Redesigning a nanobody against ferrous iron transport protein A

The target is ferrous iron transport protein A from a Flavobacteriales bacterium: MKRLSELQVGEKAFVESIQDEFVEQQLLEMGVTPGQLIELERKSPFSDPIAVVVSNLLISIRLSDADNIIVKTQND

The starting nanobody, numbered sequentially along its chain, is: QVQLQESGGGLEQAGDSLRLSCAASGLTYRIAAMGWFRQAPGKEREFVAYINLRDGSTYYTNSVKGRFTISRDNAKNTVYLQMNSLKPEDTAVYYCARGVLTLDGSISDDFSYWGQGTQVTVSS

Predicted structure:
Amino acid sequence: MKRLSELQVGEKAFVESIQDEFVEQQLLEMGVTPGQLIELERKSPFSDPIAVVVSNLLISIRLSDADNIIVKTQND
Amino acid sequence: QVQLQESGGGLEQAGDSLRLSCAASGLTYRIAAMGWFRQAPGKEREFVAYINLRDGSTYYTNSVKGRFTISRDNAKNTVYLQMNSLKPEDTAVYYCARGVLTLDGSISDDFSYWGQGTQVTVSS
Repeated sequence: MKRLSELQVGEKAFVESIQDEFVEQQLLEMGVTPGQLIELERKSPFSDPIAVVVSNLLISIRLSDADNIIVKTQND
Repeated sequence: QVQLQESGGGLEQAGDSLRLSCAASGLTYRIAAMGWFRQAPGKEREFVAYINLRDGSTYYTNSVKGRFTISRDNAKNTVYLQMNSLKPEDTAVYYCARGVLTLDGSISDDFSYWGQGTQVTVSS
């Protein structure tokens, strides 16, 4: 298992858990829950923030928030 | 591969109207926001207008309020910029951009794709 912040561009994984109440609530409001497929779509020039695709949305997430999202990769 | 294609630019006279279009293709996801920026010769690129595709809300820079209208079609991957009462200071290359939703629900252009741009020239 990895943190979302550790994915490489193009890598896909399933959301396993969210270890911060604020991040969890914000993602829930967007329809993002454990079990959903998440893909790292790109990184900014300095690797923060990252952009991910989940629930058919493109979302920009700071690495500090992404560190709280545990994923299970399918491309290891 | 995401592609943004602007069209509709041209040469107009002051007071005329022009409609720009931006179509997005190559997407595997819904776009949260789309908008327009412009860059006049020798100046920095500036924000013109955005539409939030989730709730339909619109945002305009002050210099175009009341004259420009951003809208979308039912496909939600195409937006339009209706430019009325054109002024010579509207002369610029107009770029379509994709907005990215941030975790707090706001719109960011950190990861925006930019089209090739379409020239709008307004003569006095």

Nothing here is measured in a laboratory; both the structures and the effects on binding are computed predictions.

We begin with Y29F+G105A. The nanobody's Y29, in CDR1, hydrogen-bonds to target E41 and rests against V53, N56 and L58, while G105 in CDR3 only grazes target M30. Predicted binding is reduced, and the mutant has no reliable placement on the target. Phenylalanine lacks the hydroxyl that reaches E41, a plausible cost, though the alanine could also matter. The starting sequence remains our working design.

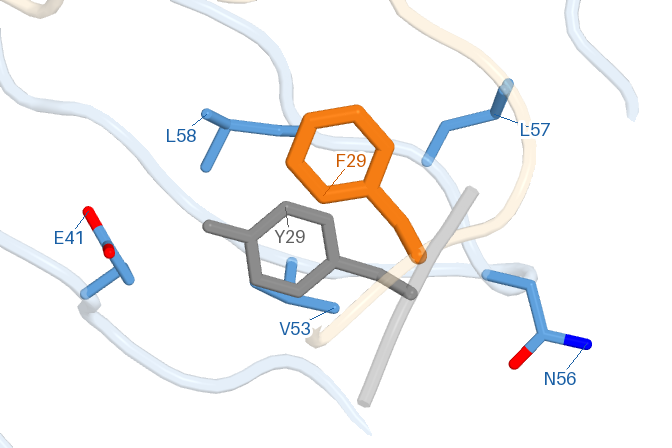
Y29F is overlaid on the earlier pose near target E41, V53, N56 and L58, with the old side chain gray, the new one orange and the target blue. The close-ups each come from a single predicted structure, whose polar contacts are dashed; the text follows the consensus of the predictions, so the two can differ.

Next comes L101R+F111Y, both in CDR3. L101 lies against target M30 and makes a backbone hydrogen bond with S60. F111 covers target R42 to S44, P49 to A51, and S60. The pair is predicted to be harmful, and the pose becomes uncertain. A charge beside methionine or a hydroxyl in a snug site could each be responsible.

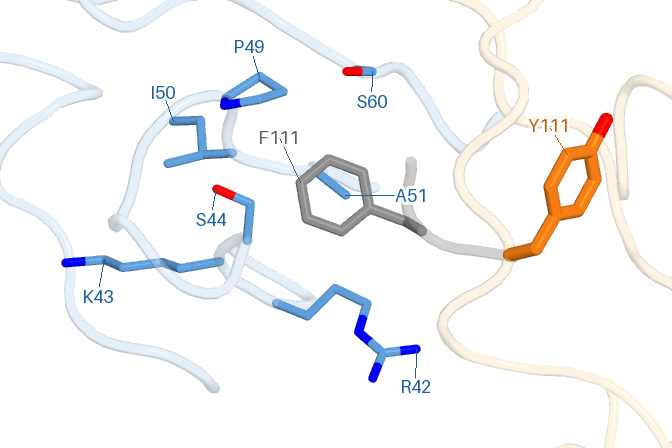
F111Y is overlaid on the earlier pose beside target R42, S44, P49 and S60.

L103T changes a single CDR3 residue, a leucine that contacts V23, L27 and D65 on the target's helices. The modelled interaction gets weaker, with no dependable pose. Threonine is shorter and branches right beside the backbone, so it may fit this site less well.

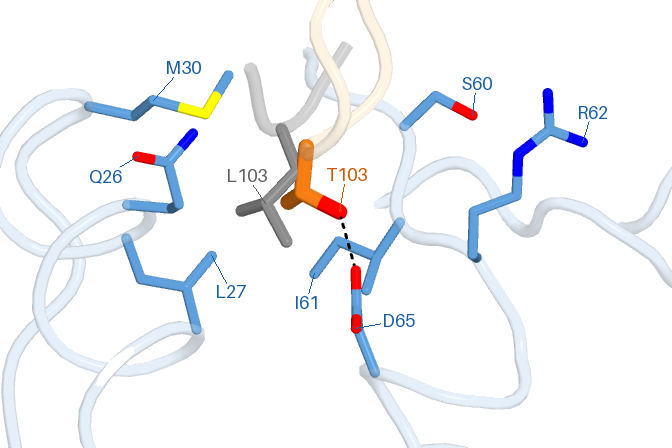
L103T is shown with target Q26, L27, M30 and D65.

L103W+D104T puts a large ring at the same helical site and replaces an aspartate that just brushes target Q26. This mutant is inferior by the score, and its placement is unclear. Tryptophan may be too bulky, but we cannot separate that from the loss of the neighboring charge.

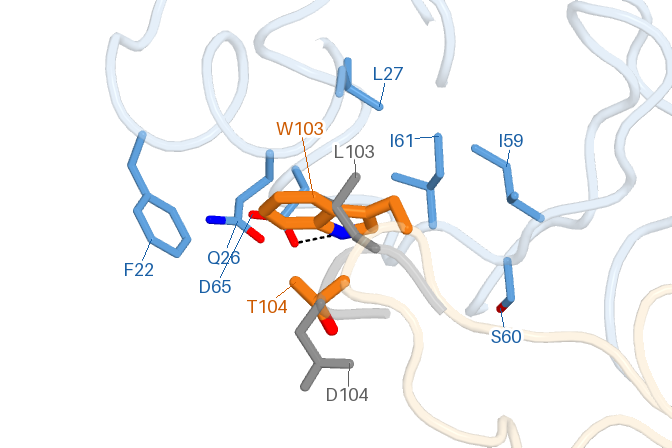
L103W and D104T are shown near target F22, Q26, L27 and D65.

T102V+D110Y alters two lightly engaged CDR3 residues: T102 skims target M30 and S60, and D110 skims P49. Predicted binding is reduced. No trustworthy pose emerges, and such faint original contacts do not explain the loss.

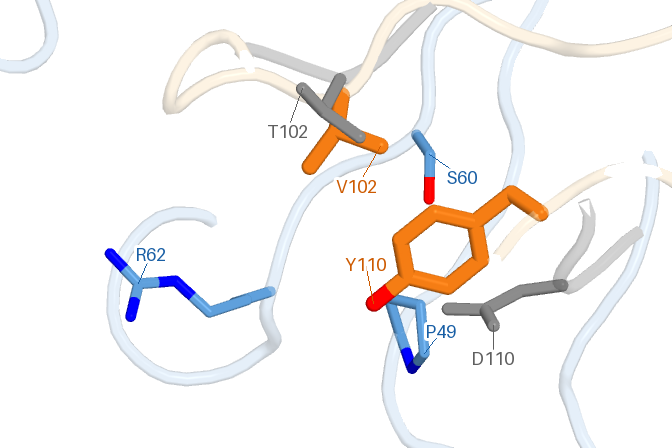
T102V and D110Y are shown with target P49, S60 and R62.

Y29F+F111Y recombines two mutations we have met, taking the hydroxyl from the ring by target E41 and adding one to the ring by R42 and P49. The modelled interaction again gets weaker, without a settled pose. Both mutations look suspect, yet neither has been tested alone.

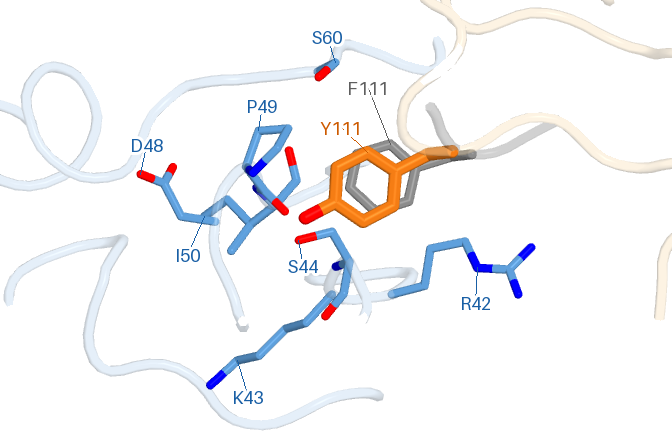
F111Y is overlaid on the earlier pose near target R42, D48, P49 and S60.

In Y29K+R98T, lysine replaces the tyrosine bonded to target E41. Threonine replaces a CDR3 arginine that leans on target L58 and sits near the like charge of R42. The combination is predicted to be harmful, and the model cannot place it reliably. Any relief of repulsion is perhaps outweighed by removing two side chains from L58.

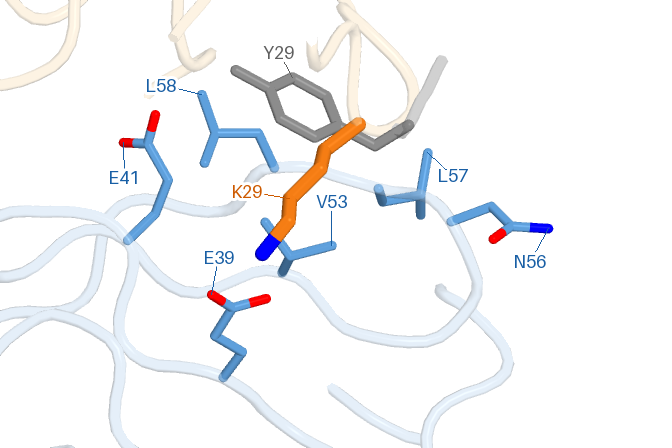
Y29K is overlaid on the earlier pose among target E39, E41, V53 and L58.

Now consider R30S+F111L. R30, in CDR1, bonds to target N56 through its backbone, and F111 is the ring spread over the R42 and P49 patch. Predicted binding is essentially unchanged, although the pose is uncertain. Serine can offer the same backbone bond and leucine is still hydrophobic, which may explain the tolerance. We keep the starting design.

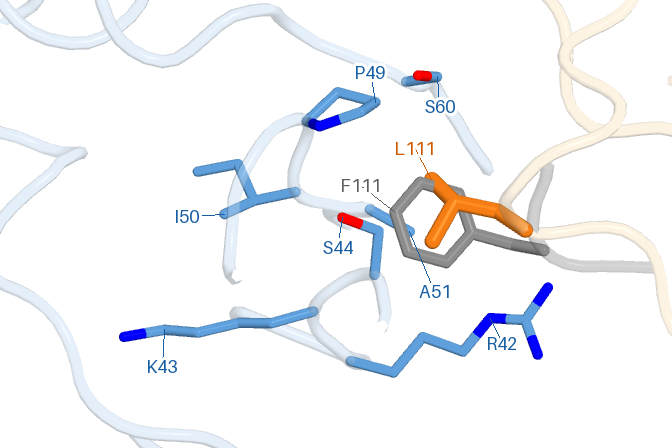
F111L is shown against target R42, S44, P49 and A51.

A32P+F111V shrinks that ring further and puts proline at a CDR1 position with no steady target contact. Predicted binding is improved. Neither new residue touches the target consistently, but nanobody L101 gains a backbone hydrogen bond with target L58. Meanwhile V100 loses target I59, L101 loses M30, and Y113 loses its bond to E41. Proline may stiffen CDR1, or valine may let CDR3 settle differently; the contacts do not decide. This becomes the working design.

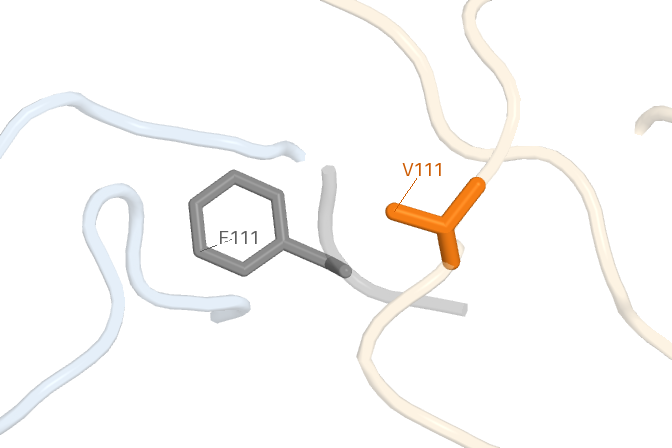
F111V is shown with the designs superimposed and no target residue near enough to draw.

On this background we try R98N+L103Y. R98 now forms a salt bridge with target E41, still near R42 and L58, and L103 touches L27 and D65. The modelled interaction gets much weaker, and no convincing pose remains. Asparagine cannot keep the salt bridge, and tyrosine may crowd the helices.

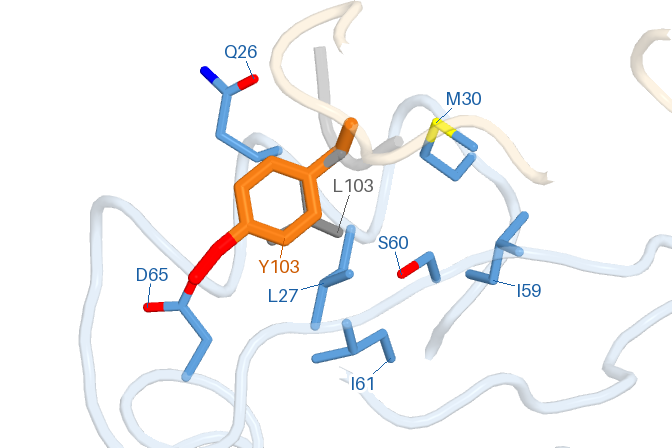
L103Y is shown with target Q26, L27, I59 and D65.

L103M+S112Y replaces the leucine against target L27 and D65, along with a CDR3 serine that lightly touches R42 and S47. By the score this mutant is far inferior, and its position on the target is unresolved. Methionine is a modest change, so the bulky tyrosine is a reasonable suspect, though an unproven one.

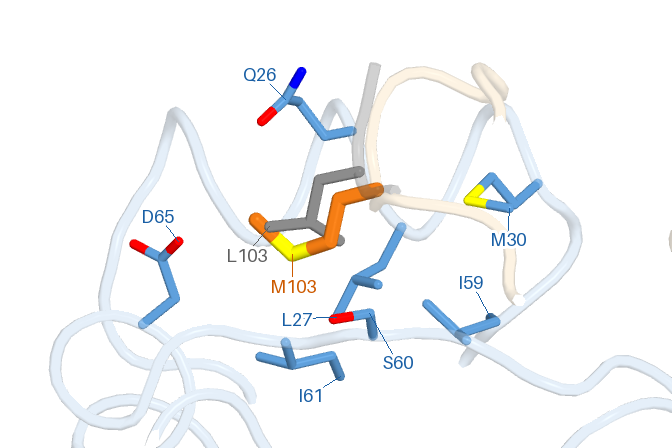
L103M is shown among target L27, M30, I59 and D65.

S112G removes the side chain from that same serine at the edge of target R42 and S47. The mutation is predicted to be helpful. Glycine only grazes R42, so new contacts do not explain the gain. More likely, it gives the end of CDR3 room or backbone freedom, which would also fit the result with tyrosine. We carry S112G forward.

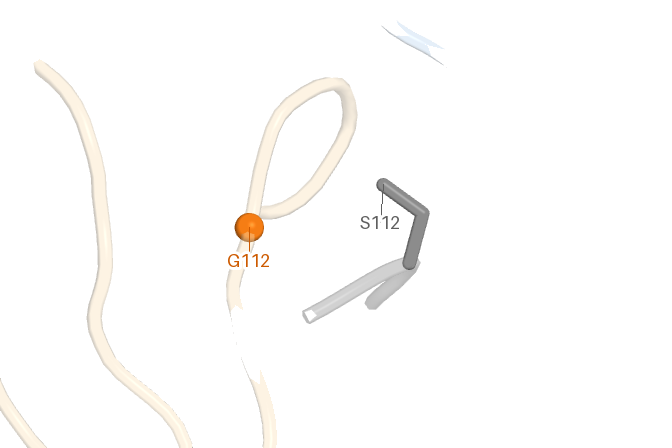
S112G is shown with the designs superimposed and no target residue within drawing range.

T102F+D110I makes two CDR3 positions hydrophobic. T102 still has only glancing contact with target M30 and S60, while D110 now rests on P49. Predicted binding is sharply reduced, with no reliable pose. Losing a negative charge near the target's arginines may be costly, or the two new side chains may compete for space.

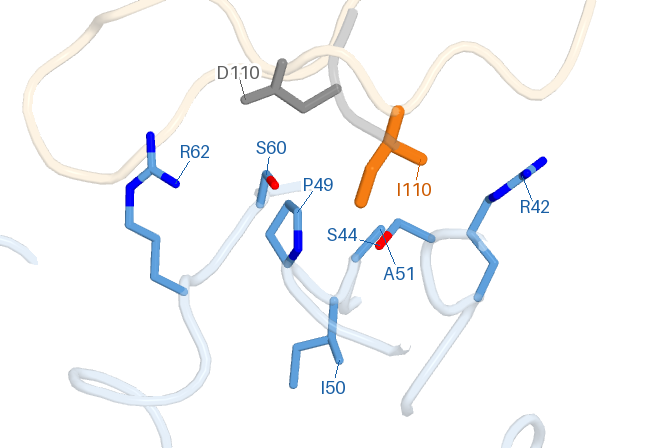
D110I is shown near target R42, S44, P49 and R62.

T102F+V111W changes that lightly engaged threonine again, this time with V111, which in the current model lies on target R42 to S44 and P49 to A51. The modelled interaction gets much stronger. F102 packs against target P49, S60 and R62, while W111 has no steady contact. L103 gains target Q26 and I59, including a backbone hydrogen bond to Q26, and leaves D65. L101 loses its bond to target L58, and D110 leaves P49 but forms a salt bridge with R42.

The new ring probably fills a surface that threonine hardly reaches, although tryptophan may help by reshaping the loop. The contrast with T102F+D110I shows how much the accompanying mutation matters. Both mutations join the working design.

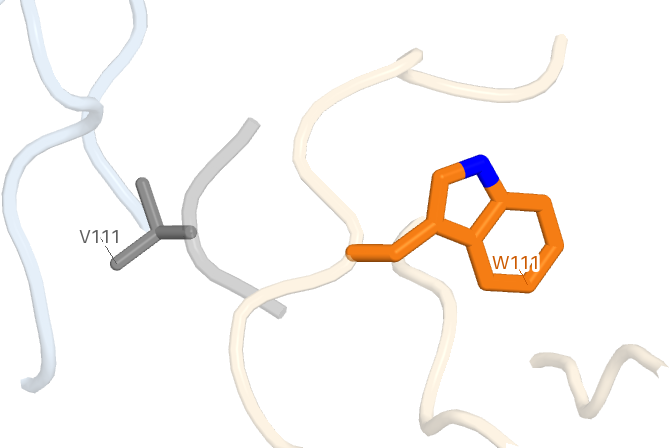
V111W is shown with the designs superimposed and no target residue close enough to include.

Y29T+S108F shortens the tyrosine that holds target E41, V53, N56 and L58, and enlarges a CDR3 serine that brushes P49 and S60. This is predicted to be very harmful, leaving the pose undetermined. Threonine probably cannot span the tyrosine's contacts, and F108 may compete with F102 for the same surface.

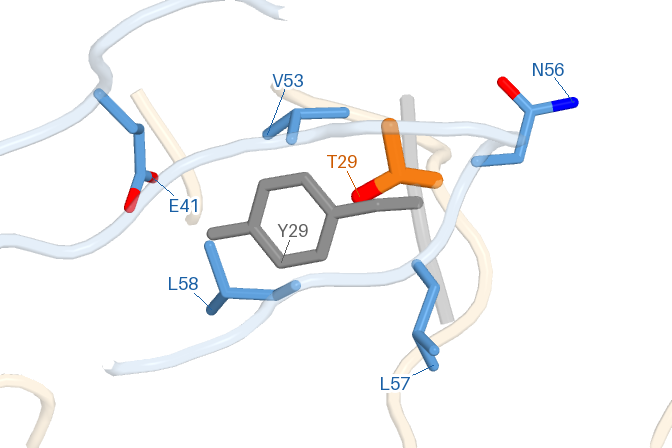
Y29T is shown with target E41, V53, N56 and L58.

L103N replaces the leucine now touching target Q26, L27 and I59, whose backbone bonds to Q26. Predicted binding is about unchanged. Asparagine hydrogen-bonds to target Q26 and D65, and its backbone pairs with S60. It resembles leucine in shape, so polar bonds seem to compensate for lost packing at this partly polar site. The working design keeps leucine.

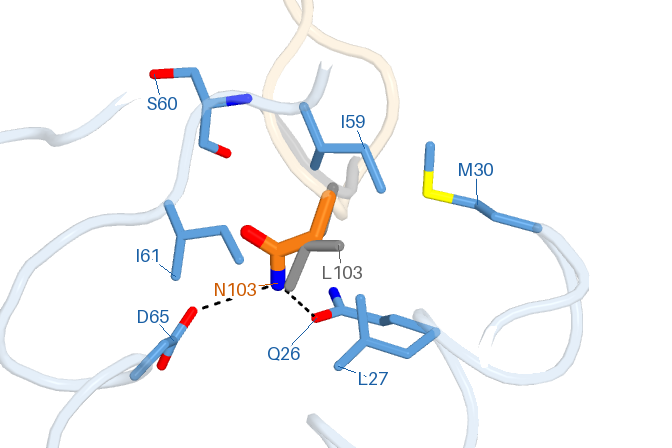
L103N is shown among target Q26, L27, S60 and D65.

R54N+F102T changes a CDR2 arginine that scarcely reaches target M30 and removes the ring from P49, S60 and R62. The mutant is far inferior by the score. N54 has no steady contact, and T102 merely skims target M30, I59 and S60. L101 regains target M30 and L58, but P32 loses contact with L58 and L103 with Q26. The missing ring is the likeliest cause, though R54N may contribute.

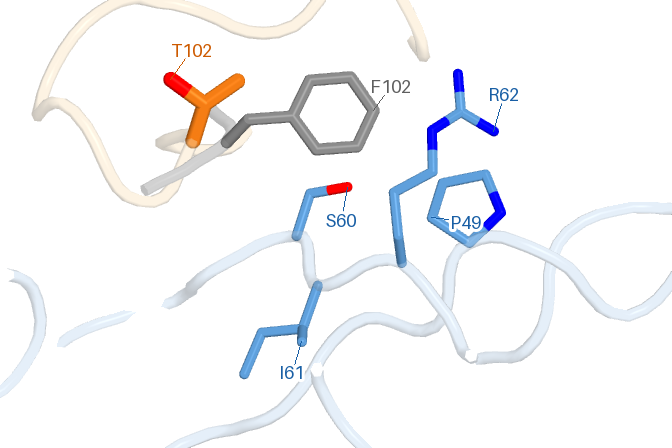
F102T is shown beside target P49, S60, I61 and R62.

R30E+F102Y reverses the charge of the residue whose backbone bonds to target N56, and adds a hydroxyl to the ring on P49, S60 and R62. Predicted binding is greatly reduced. Both residues keep those contacts, E30 adds target L57, and a few contacts appear elsewhere. However, D110 loses its salt bridge with target R42 and its packing on S44, and L103 loses its bond to Q26. Those losses may explain the drop, but we cannot assign them to either mutation.

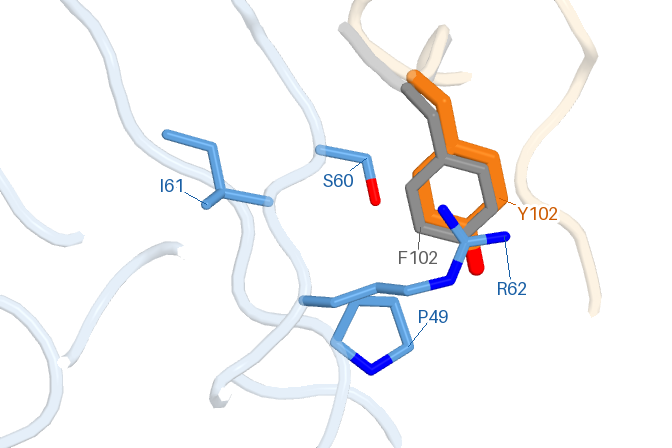
F102Y is shown against target P49, S60, I61 and R62.

The best design overall carries A32P+T102F+F111W+S112G. Its predicted binding is much improved over the start, and its interface is modelled with confidence. Its sequence is: QVQLQESGGGLEQAGDSLRLSCAASGLTYRIPAMGWFRQAPGKEREFVAYINLRDGSTYYTNSVKGRFTISRDNAKNTVYLQMNSLKPEDTAVYYCARGVLFLDGSISDDWGYWGQGTQVTVSS

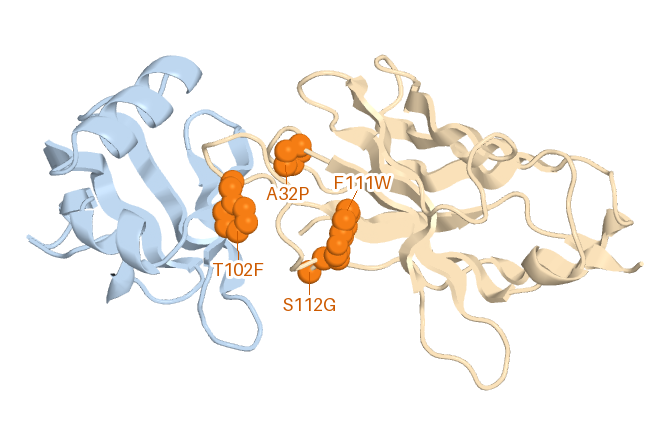
The final complex shows the target in pale blue, the nanobody in pale orange and the changed side chains as orange spheres.

So what does this target want? The predictions favor a binder that covers its strand from L58 to S60, here with P32, R98 and V100, and makes backbone bonds from R30 to target N56 and from L101 to target S60. They favor tyrosine at nanobody position 29, offering a ring to target V53 and L58 and a hydroxyl to E41. They also favor complementary charges, with R98 facing target E41 and D110 facing target R42. Every mutant replacing Y29, R98 or D110 is inferior by the score, though each carries a second mutation.

Within CDR3, the models prefer phenylalanine at 102 against target P49, S60 and R62, leucine or the similarly shaped asparagine at 103, and glycine at 112. Position 111 accepts several hydrophobic residues and need not touch the target steadily. The predictions discourage threonine at 103 and, on the weaker evidence of paired mutations, large rings at 103, 108 or 112 and tyrosine at 102 or 111.